Interviewer: The target is a glyoxalase from Actinomycetes: MRLHHIQISMPCGQEAEARRFYAEALGLQEVEKPPSLSGRGGCWFRAYDGDVITAEIHLGVEDPFAAAKKAHPGLVCGTTEELVSVAWRIERNGYDVSWVERDTFEGYARFHARDGFGNRVEVMTPRTETAEELSR

The starting design is an 81-residue minibinder: STEARLKAIMADKGLSKEEKLQKIEAALEDFYIEQVRRYGEERAKETGKDLRNIVEAFRVLIEDDAPNPGPVISEMMGDFN

Modelled complex:
């Protein structure tokens, strides 16, 4: 069994703001929702490695809206340079980036960010030693 | 330029990780002081927040011995030009 997607909440009518964070800032690709779900609002985003889907995030409308206190997706990128580039892109697009927890997950470097609704997102990369162990 | 200075520090094989970080912090502090001089303290406050996060990004690049930091340094500093 493997993870297909994670659903997170968004306010009604805020799809443009979701796209600004998840597509423009974070760099995920928006995908079309199935026709059977197109009337519900929200938007879906994917990460790829070549042609392979490696992550999928569904923003779903919830009324009343409240951002989760602890629940959040964690995404892996391939290099330290990519981690830093993504963090900077998120920040220059006007979103908060925190390095406070950079070193608190053994074997990884990471940052946390918040989308325009207050949802937390974690992005991480394995340090060299961890990356070598995982590639075995 | 500040960008060129930062790249030179990162490329210097004679510096320890601690020495690289100290020189990076000094270079970014000098840049912040110039921003305050040009634009005043109030406008420079957002730059100061950005530079603190850039320092943390450099900590990651240095600690992990990132092999190709040049392009991301250009990306970060290019937004201040």
């Amino acid at each position: 069994m493997r993870l297909h997607h994670i659903q997170i909440s968004m306010p009604c009518g805020q799809e443009a703001e979701a796209r600004r964070f998840y597509a423009e800032a974070l760099g995920l690709q928006e995908v079309e929702k199935p026709p059977s779900l197109s009337g519900r609002g929200g938007c879906w985003f994917r990460a790829y490695d070549g042609d392979v889907i490696t992550a999928e995030i569904h923003l779903g409308v919830e009324d009343p809206f409240a951002a989760a206190k602890k629940a959040h997706p964690g995404l892996v990128c391939g290099t330290t340079e990519e981690l830093v580039s993504v963090a900077w892109r998120i920040e220059r697009n006007g979103y908060d980036v925190s390095w406070v927890e950079r070193d608190t997950f053994e074997g990884y470097a990471r940052f946390h960010a918040r989308d325009g609704f207050g949802n937390r997102v974690e992005v991480m990369t394995p340090r060299t030693e961890t990356a070598e162990e995982l590639s075995r | 330029s500040t960008e060129a200075r930062l790249k030179a520090i990162m490329a210097d094989k004679g510096l320890s990780k601690e020495e690289k970080l100290q020189k990076i912090e000094a270079a970014l502090e000098d840049f912040y002081i110039e921003q305050v001089r040009r634009y005043g303290e109030e406008r420079a406050k957002e730059t100061g927040k950005d530079l603190r996060n850039i320092v943390e990004a450099f900590r990651v690049l240095i600690e992990d011995d990132a092999p190709n930091p040049g392009p991301v340094i250009s990306e970060m500093m290019g937004d201040f030009n």

Where do they meet?

Designer: At a target helix bearing Thr80, Glu81, Val84, Ser85, Trp88, Glu91 and Arg92, beside loops carrying Asp96, Trp99, Arg102 and Arg127. The binder faces it with helices 3 and 4 and their connecting loop. All structures and binding effects here are computer predictions, not laboratory measurements.

Interviewer: The first round combines Asn53Gln, Ala57Glu and Asp64Asn. Binder Asn53 touches target Glu91, Val97 and Trp99, Ala57 meets target Val84, and Asp64 bonds to target Thr80 and Arg127. Would binding suffer?

Designer: Yes, predicted binding suffers greatly, and the binder cannot be placed reliably. A charge beside hydrophobic target Val84 may be costly, but the replacements cannot be judged separately. The start remains the incumbent, the best design so far, on which each round builds.

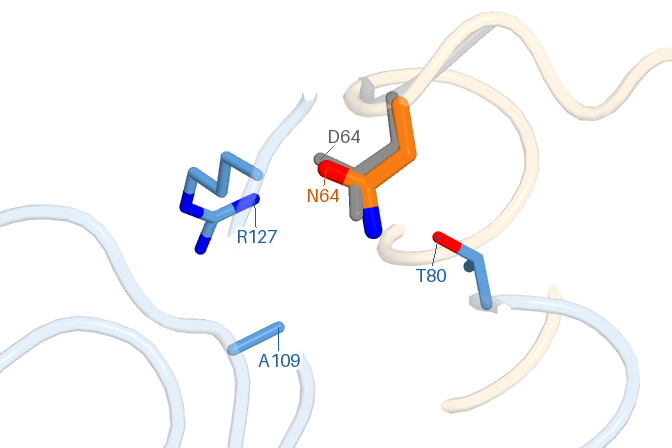
Asp64Asn is overlaid on the earlier pose, old side chain gray and new orange, with target Thr80, Ala109 and Arg127 in blue. Dashes in these pictures mark polar contacts in a single prediction; the description keeps to bonds found in a majority of the models.

Interviewer: Binder Met76 rests against target Val84 and Trp88. Can Met76Ile be regarded as beneficial?

Designer: No, it looks inconsequential and is not kept. Isoleucine retains only target Trp88, while binder Val60 picks up target Val84, perhaps compensating.

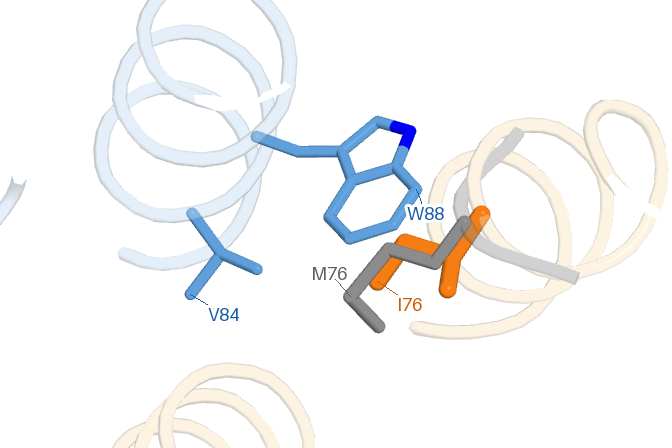
Met76Ile is shown with target Val84 and Trp88.

Interviewer: Binder Asp79, on helix 4, hydrogen-bonds to target Trp88 and forms a salt bridge with target Arg92. Would Asp79Ala make the binder better?

Designer: Probably, yes, and it joins the incumbent. Alanine only grazes those residues, and binder Asp50 now pairs with target Arg92. The old aspartate's bonds may not have repaid the cost of shedding its water.

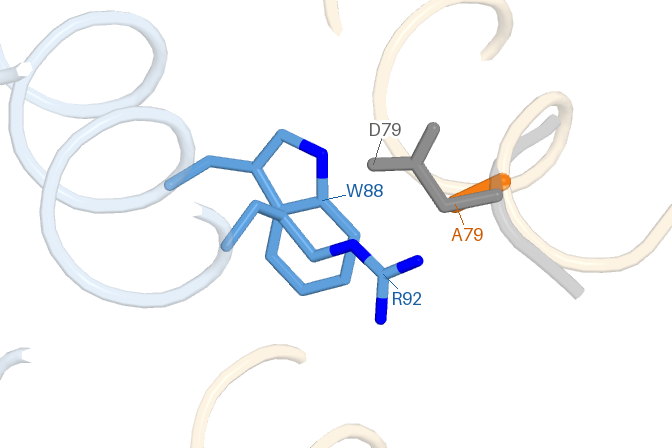
Asp79Ala is shown with target Trp88 and Arg92.

Interviewer: Binder Arg52, on helix 3, has no lasting target contact. With Arg52Pro, would binding suffer?

Designer: No, it is predicted to hold steady. Proline makes no lasting contact either. It usually strains helices, though no penalty is evident here. Arginine stays.

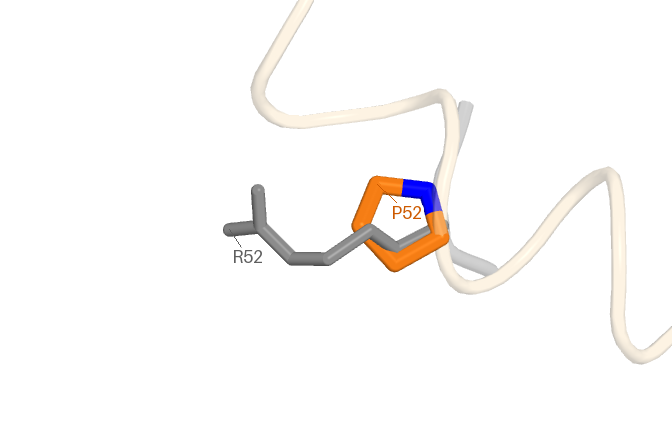
Arg52Pro is shown with no target residue nearby.

Interviewer: Binder Pro69, at the start of helix 4, brushes target Glu81. Is Pro69Ile beneficial?

Designer: No, it is predicted to be detrimental, so proline stays. Isoleucine makes the same faint contact, which explains nothing. Proline's rigidity may help start the helix.

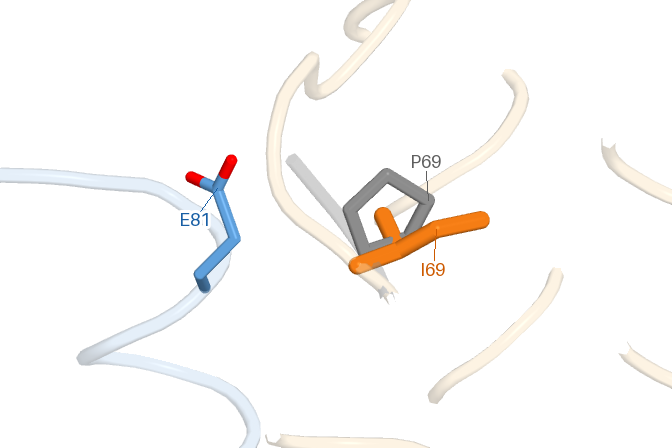
Pro69Ile appears beside target Glu81.

Interviewer: Binder Arg59, on helix 3, lies against target Arg102, positive beside positive. Would Arg59Asp improve the binder?

Designer: Probably not; it looks unchanged and is dropped. Aspartate does form a salt bridge with that arginine, but surrounding water may blunt both attraction and repulsion.

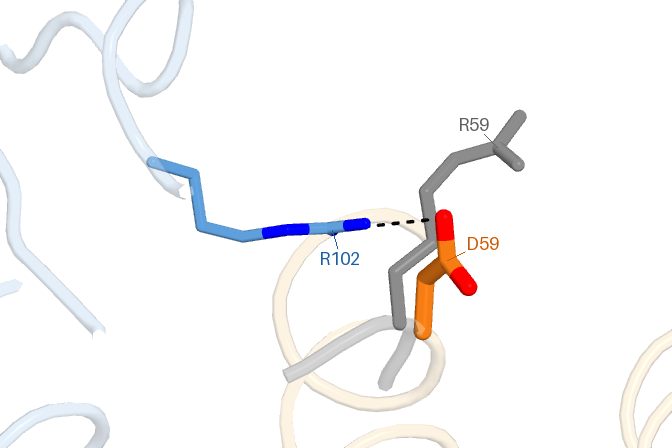
Arg59Asp appears beside target Arg102.

Interviewer: In the binder's loop, the backbone of Asn68 hydrogen-bonds to target Glu81. If Asn68Ala were made, would binding suffer?

Designer: Yes, severely in the prediction, so asparagine stays. The backbone bond survives, though binder Asp50 loses its bridge to target Arg92. The local contacts don't explain the drop; perhaps asparagine shapes the loop.

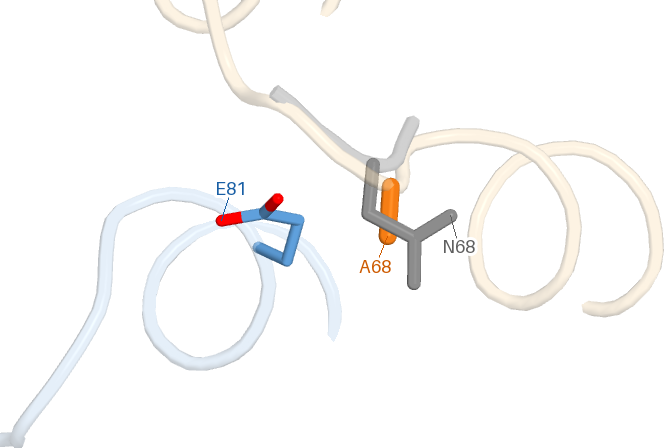
Asn68Ala is shown with target Glu81.

Interviewer: Next come Asn68Tyr, Ala79Gln and Phe80Leu. Binder Asn68 has that backbone bond, Ala79 skims target Trp88 and Arg92, and binder Phe80 skims the same tryptophan. Is the combination beneficial?

Designer: No, it is modelled as highly detrimental and is discarded. Gln79 meets target Arg92, but Tyr68 and Leu80 have no persistent contact, and binder Asp50 and Ile54 leave target Trp88. New contacts at binder Asn53 and Ala57 suggest a shifted fit, with no single replacement to blame.

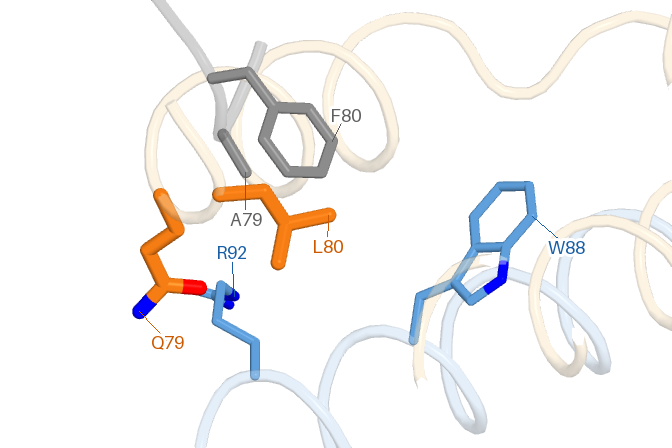
Ala79Gln and Phe80Leu are shown with target Trp88 and Arg92.

Interviewer: Binder Asp64, on helix 3, hydrogen-bonds to target Thr80 and pairs with target Arg127. Would Asp64Ala make the binder better?

Designer: Probably not; it looks unchanged and is not adopted. Alanine still touches target Thr80 but loses both polar bonds, suggesting they add little overall.

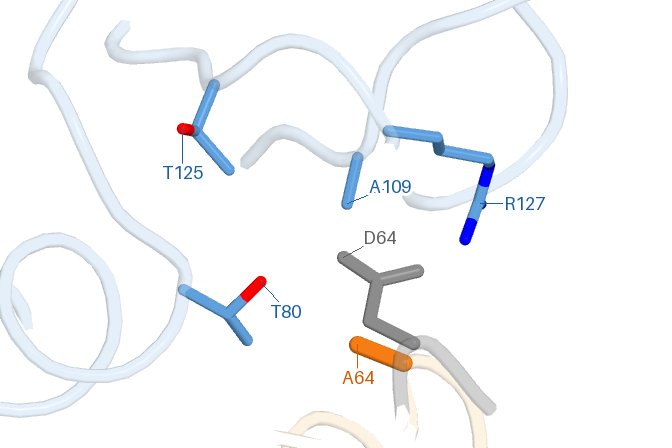
Asp64Ala is shown with target Thr80 and Arg127.

Interviewer: If that same aspartate underwent Asp64Ser, would binding suffer?

Designer: No, it is expected to hold steady. Serine touches target Thr80 and hydrogen-bonds to target Arg127. The charge seems dispensable, although the incumbent keeps aspartate.

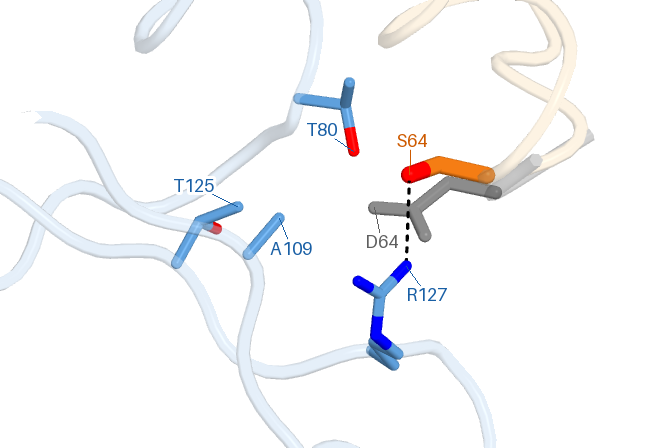
Asp64Ser is shown with target Thr80 and Arg127.

Interviewer: Ala66, in the binder's loop, nestles against target Thr80 and Glu81. Can Ala66Ile be considered beneficial?

Designer: No, the predicted harm is large, so alanine stays. Isoleucine touches both residues, but target Glu81 loses its contact with binder Leu61 and its bond to binder Asn68. The extra bulk probably wedges the loop away.

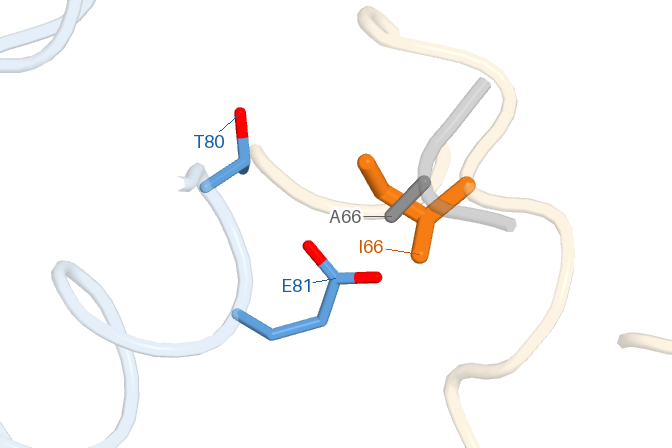
Ala66Ile appears beside target Thr80 and Glu81.

Interviewer: Binder Asn53, on helix 3, hydrogen-bonds to target Glu91. Would Asn53Arg make the binder better?

Designer: Probably, yes, and it is carried forward. Arginine lies against that glutamate without the hydrogen bond, so contacts alone don't explain the gain. Positive charge may suit the acidic patch of target Glu91 and Asp96.

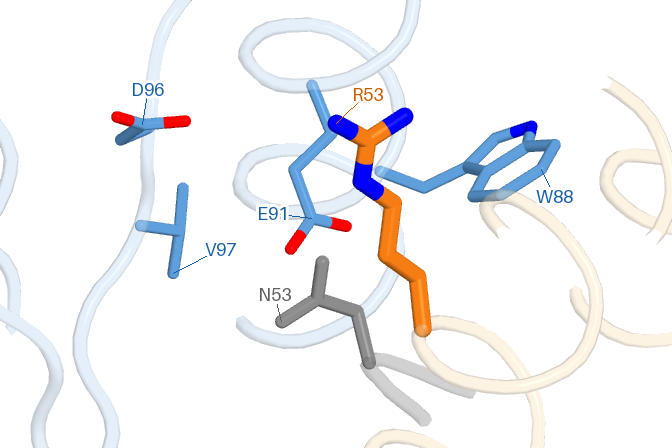
Asn53Arg is shown with target Trp88, Glu91, Asp96 and Val97.

Interviewer: Binder Arg53 touches target Glu91, Leu61 touches target Glu81 and Val84, and Val72 touches target Val84 and Ser85. With Arg53Lys, Leu61Ala and Val72Leu, would binding suffer?

Designer: Yes, predicted binding falls sharply, with no trustworthy arrangement of the complex. Shrinking one side chain and enlarging another may spoil the fit around target Val84, but no replacement is isolated. The incumbent stands.

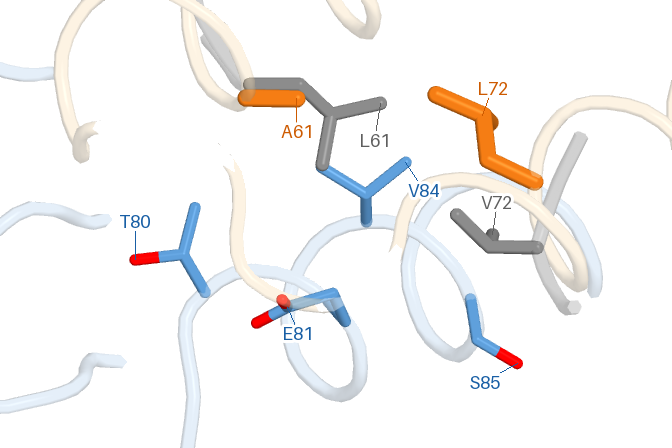
Leu61Ala and Val72Leu are overlaid on the earlier pose, with target Thr80, Glu81, Val84 and Ser85.

Interviewer: Binder Glu46, in a loop, has no regular target contact, Ala57 grazes target Val84, and Ala79 grazes target Trp88 and Arg92. Are Glu46Met, Ala57Leu and Ala79Thr beneficial together?

Designer: Yes, the prediction favors them, and all enter the incumbent. Met46 stays off the target, Leu57 reaches target Val84, Trp88 and Trp99, and binder Thr79 hydrogen-bonds to target Trp88. Binder Lys49 now pairs with target Asp96, while Arg53 pairs with target Glu91 and bonds to the backbone of target Tyr95. Filling a hydrophobic hollow plausibly helps, but the credit belongs to the set.

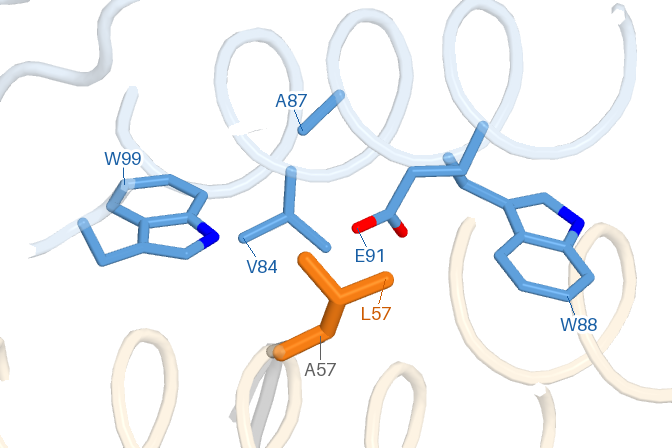
Ala57Leu is shown with target Val84, Trp88 and Trp99.

Interviewer: Binder Val60, on helix 3, sits against target Val84 and Trp99. Would Val60Arg improve the binder?

Designer: Probably not; it looks far worse, and valine stays. Arginine keeps target Trp99 but leaves target Val84 and approaches target Arg102. Lost packing and like-charge repulsion likely outweigh a new bridge between that target arginine and binder Asp64.

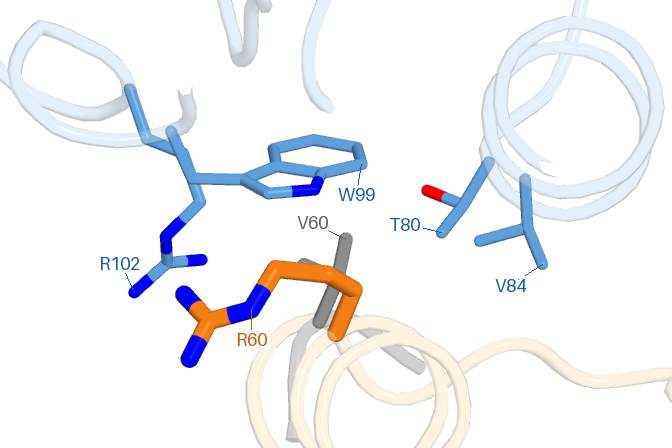
Val60Arg is shown with target Val84, Trp99 and Arg102.

Interviewer: Binder Asp50, on helix 3, now only brushes target Trp88. If Asp50Gln were made, would binding suffer?

Designer: Yes, the computed loss is large, so aspartate stays. Glutamine settles against the tryptophan, but binder Lys49 and Arg53 lose their bridges to target Asp96, and the bond to target Tyr95 disappears. Aspartate may help position those positive side chains.

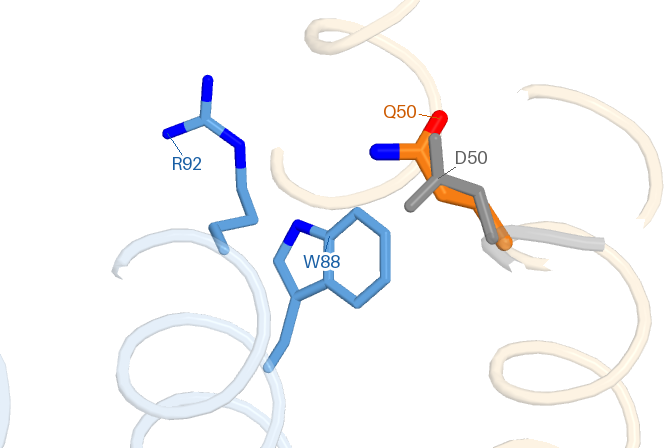
Asp50Gln appears with target Trp88 and Arg92.

Interviewer: Binder Pro69 still skims target Glu81. Can Pro69Arg be regarded as beneficial?

Designer: No, it is predicted to be detrimental and is dropped. Arginine hardly reaches the glutamate, and binder Arg53 loses its bond to target Tyr95. As with isoleucine, losing proline's rigidity may be the cost.

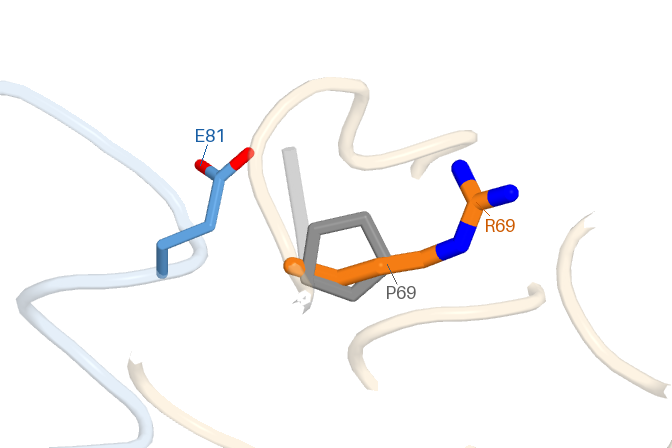
Pro69Arg appears beside target Glu81.

Interviewer: Which design is best overall?

Designer: The one carrying Glu46Met, Asn53Arg, Ala57Leu and Asp79Thr, predicted to be far better than the start: STEARLKAIMADKGLSKEEKLQKIEAALEDFYIEQVRRYGEERAKMTGKDLRRIVELFRVLIEDDAPNPGPVISEMMGTFN

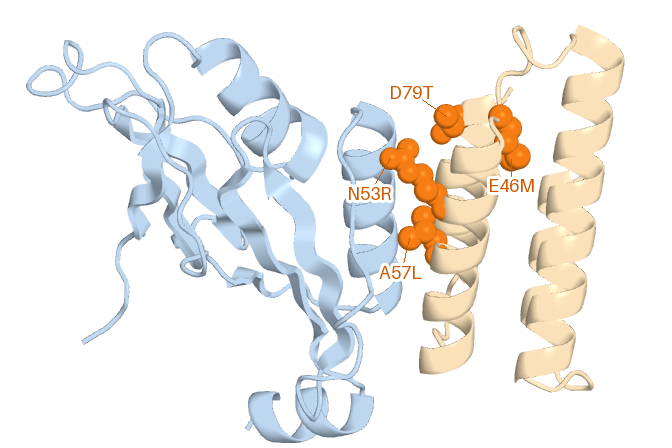
The final complex shows the target in pale blue and the binder in pale orange, with changed side chains as orange spheres.

Interviewer: What does this target want from a binder?

Designer: The predictions favor a hydrophobic face over target Val84, Trp88 and Trp99, supplied by binder Ile54, Leu57, Val60, Leu61, Val72, Met76 and Phe80. Around it they favor positive side chains, binder Lys49 and Arg53, facing target Glu91 and Asp96, and a small, uncharged residue at binder position 79.

They also favor keeping binder Asp50, Asn68 and Pro69, whose side chains seem to matter more than their contacts suggest. Binder positions 59 and 64 look tolerant, so a salt bridge alone promises little. The things to avoid appear to be bulk at binder position 66, positive charge at 60, and possibly reshaping 61 and 72 together.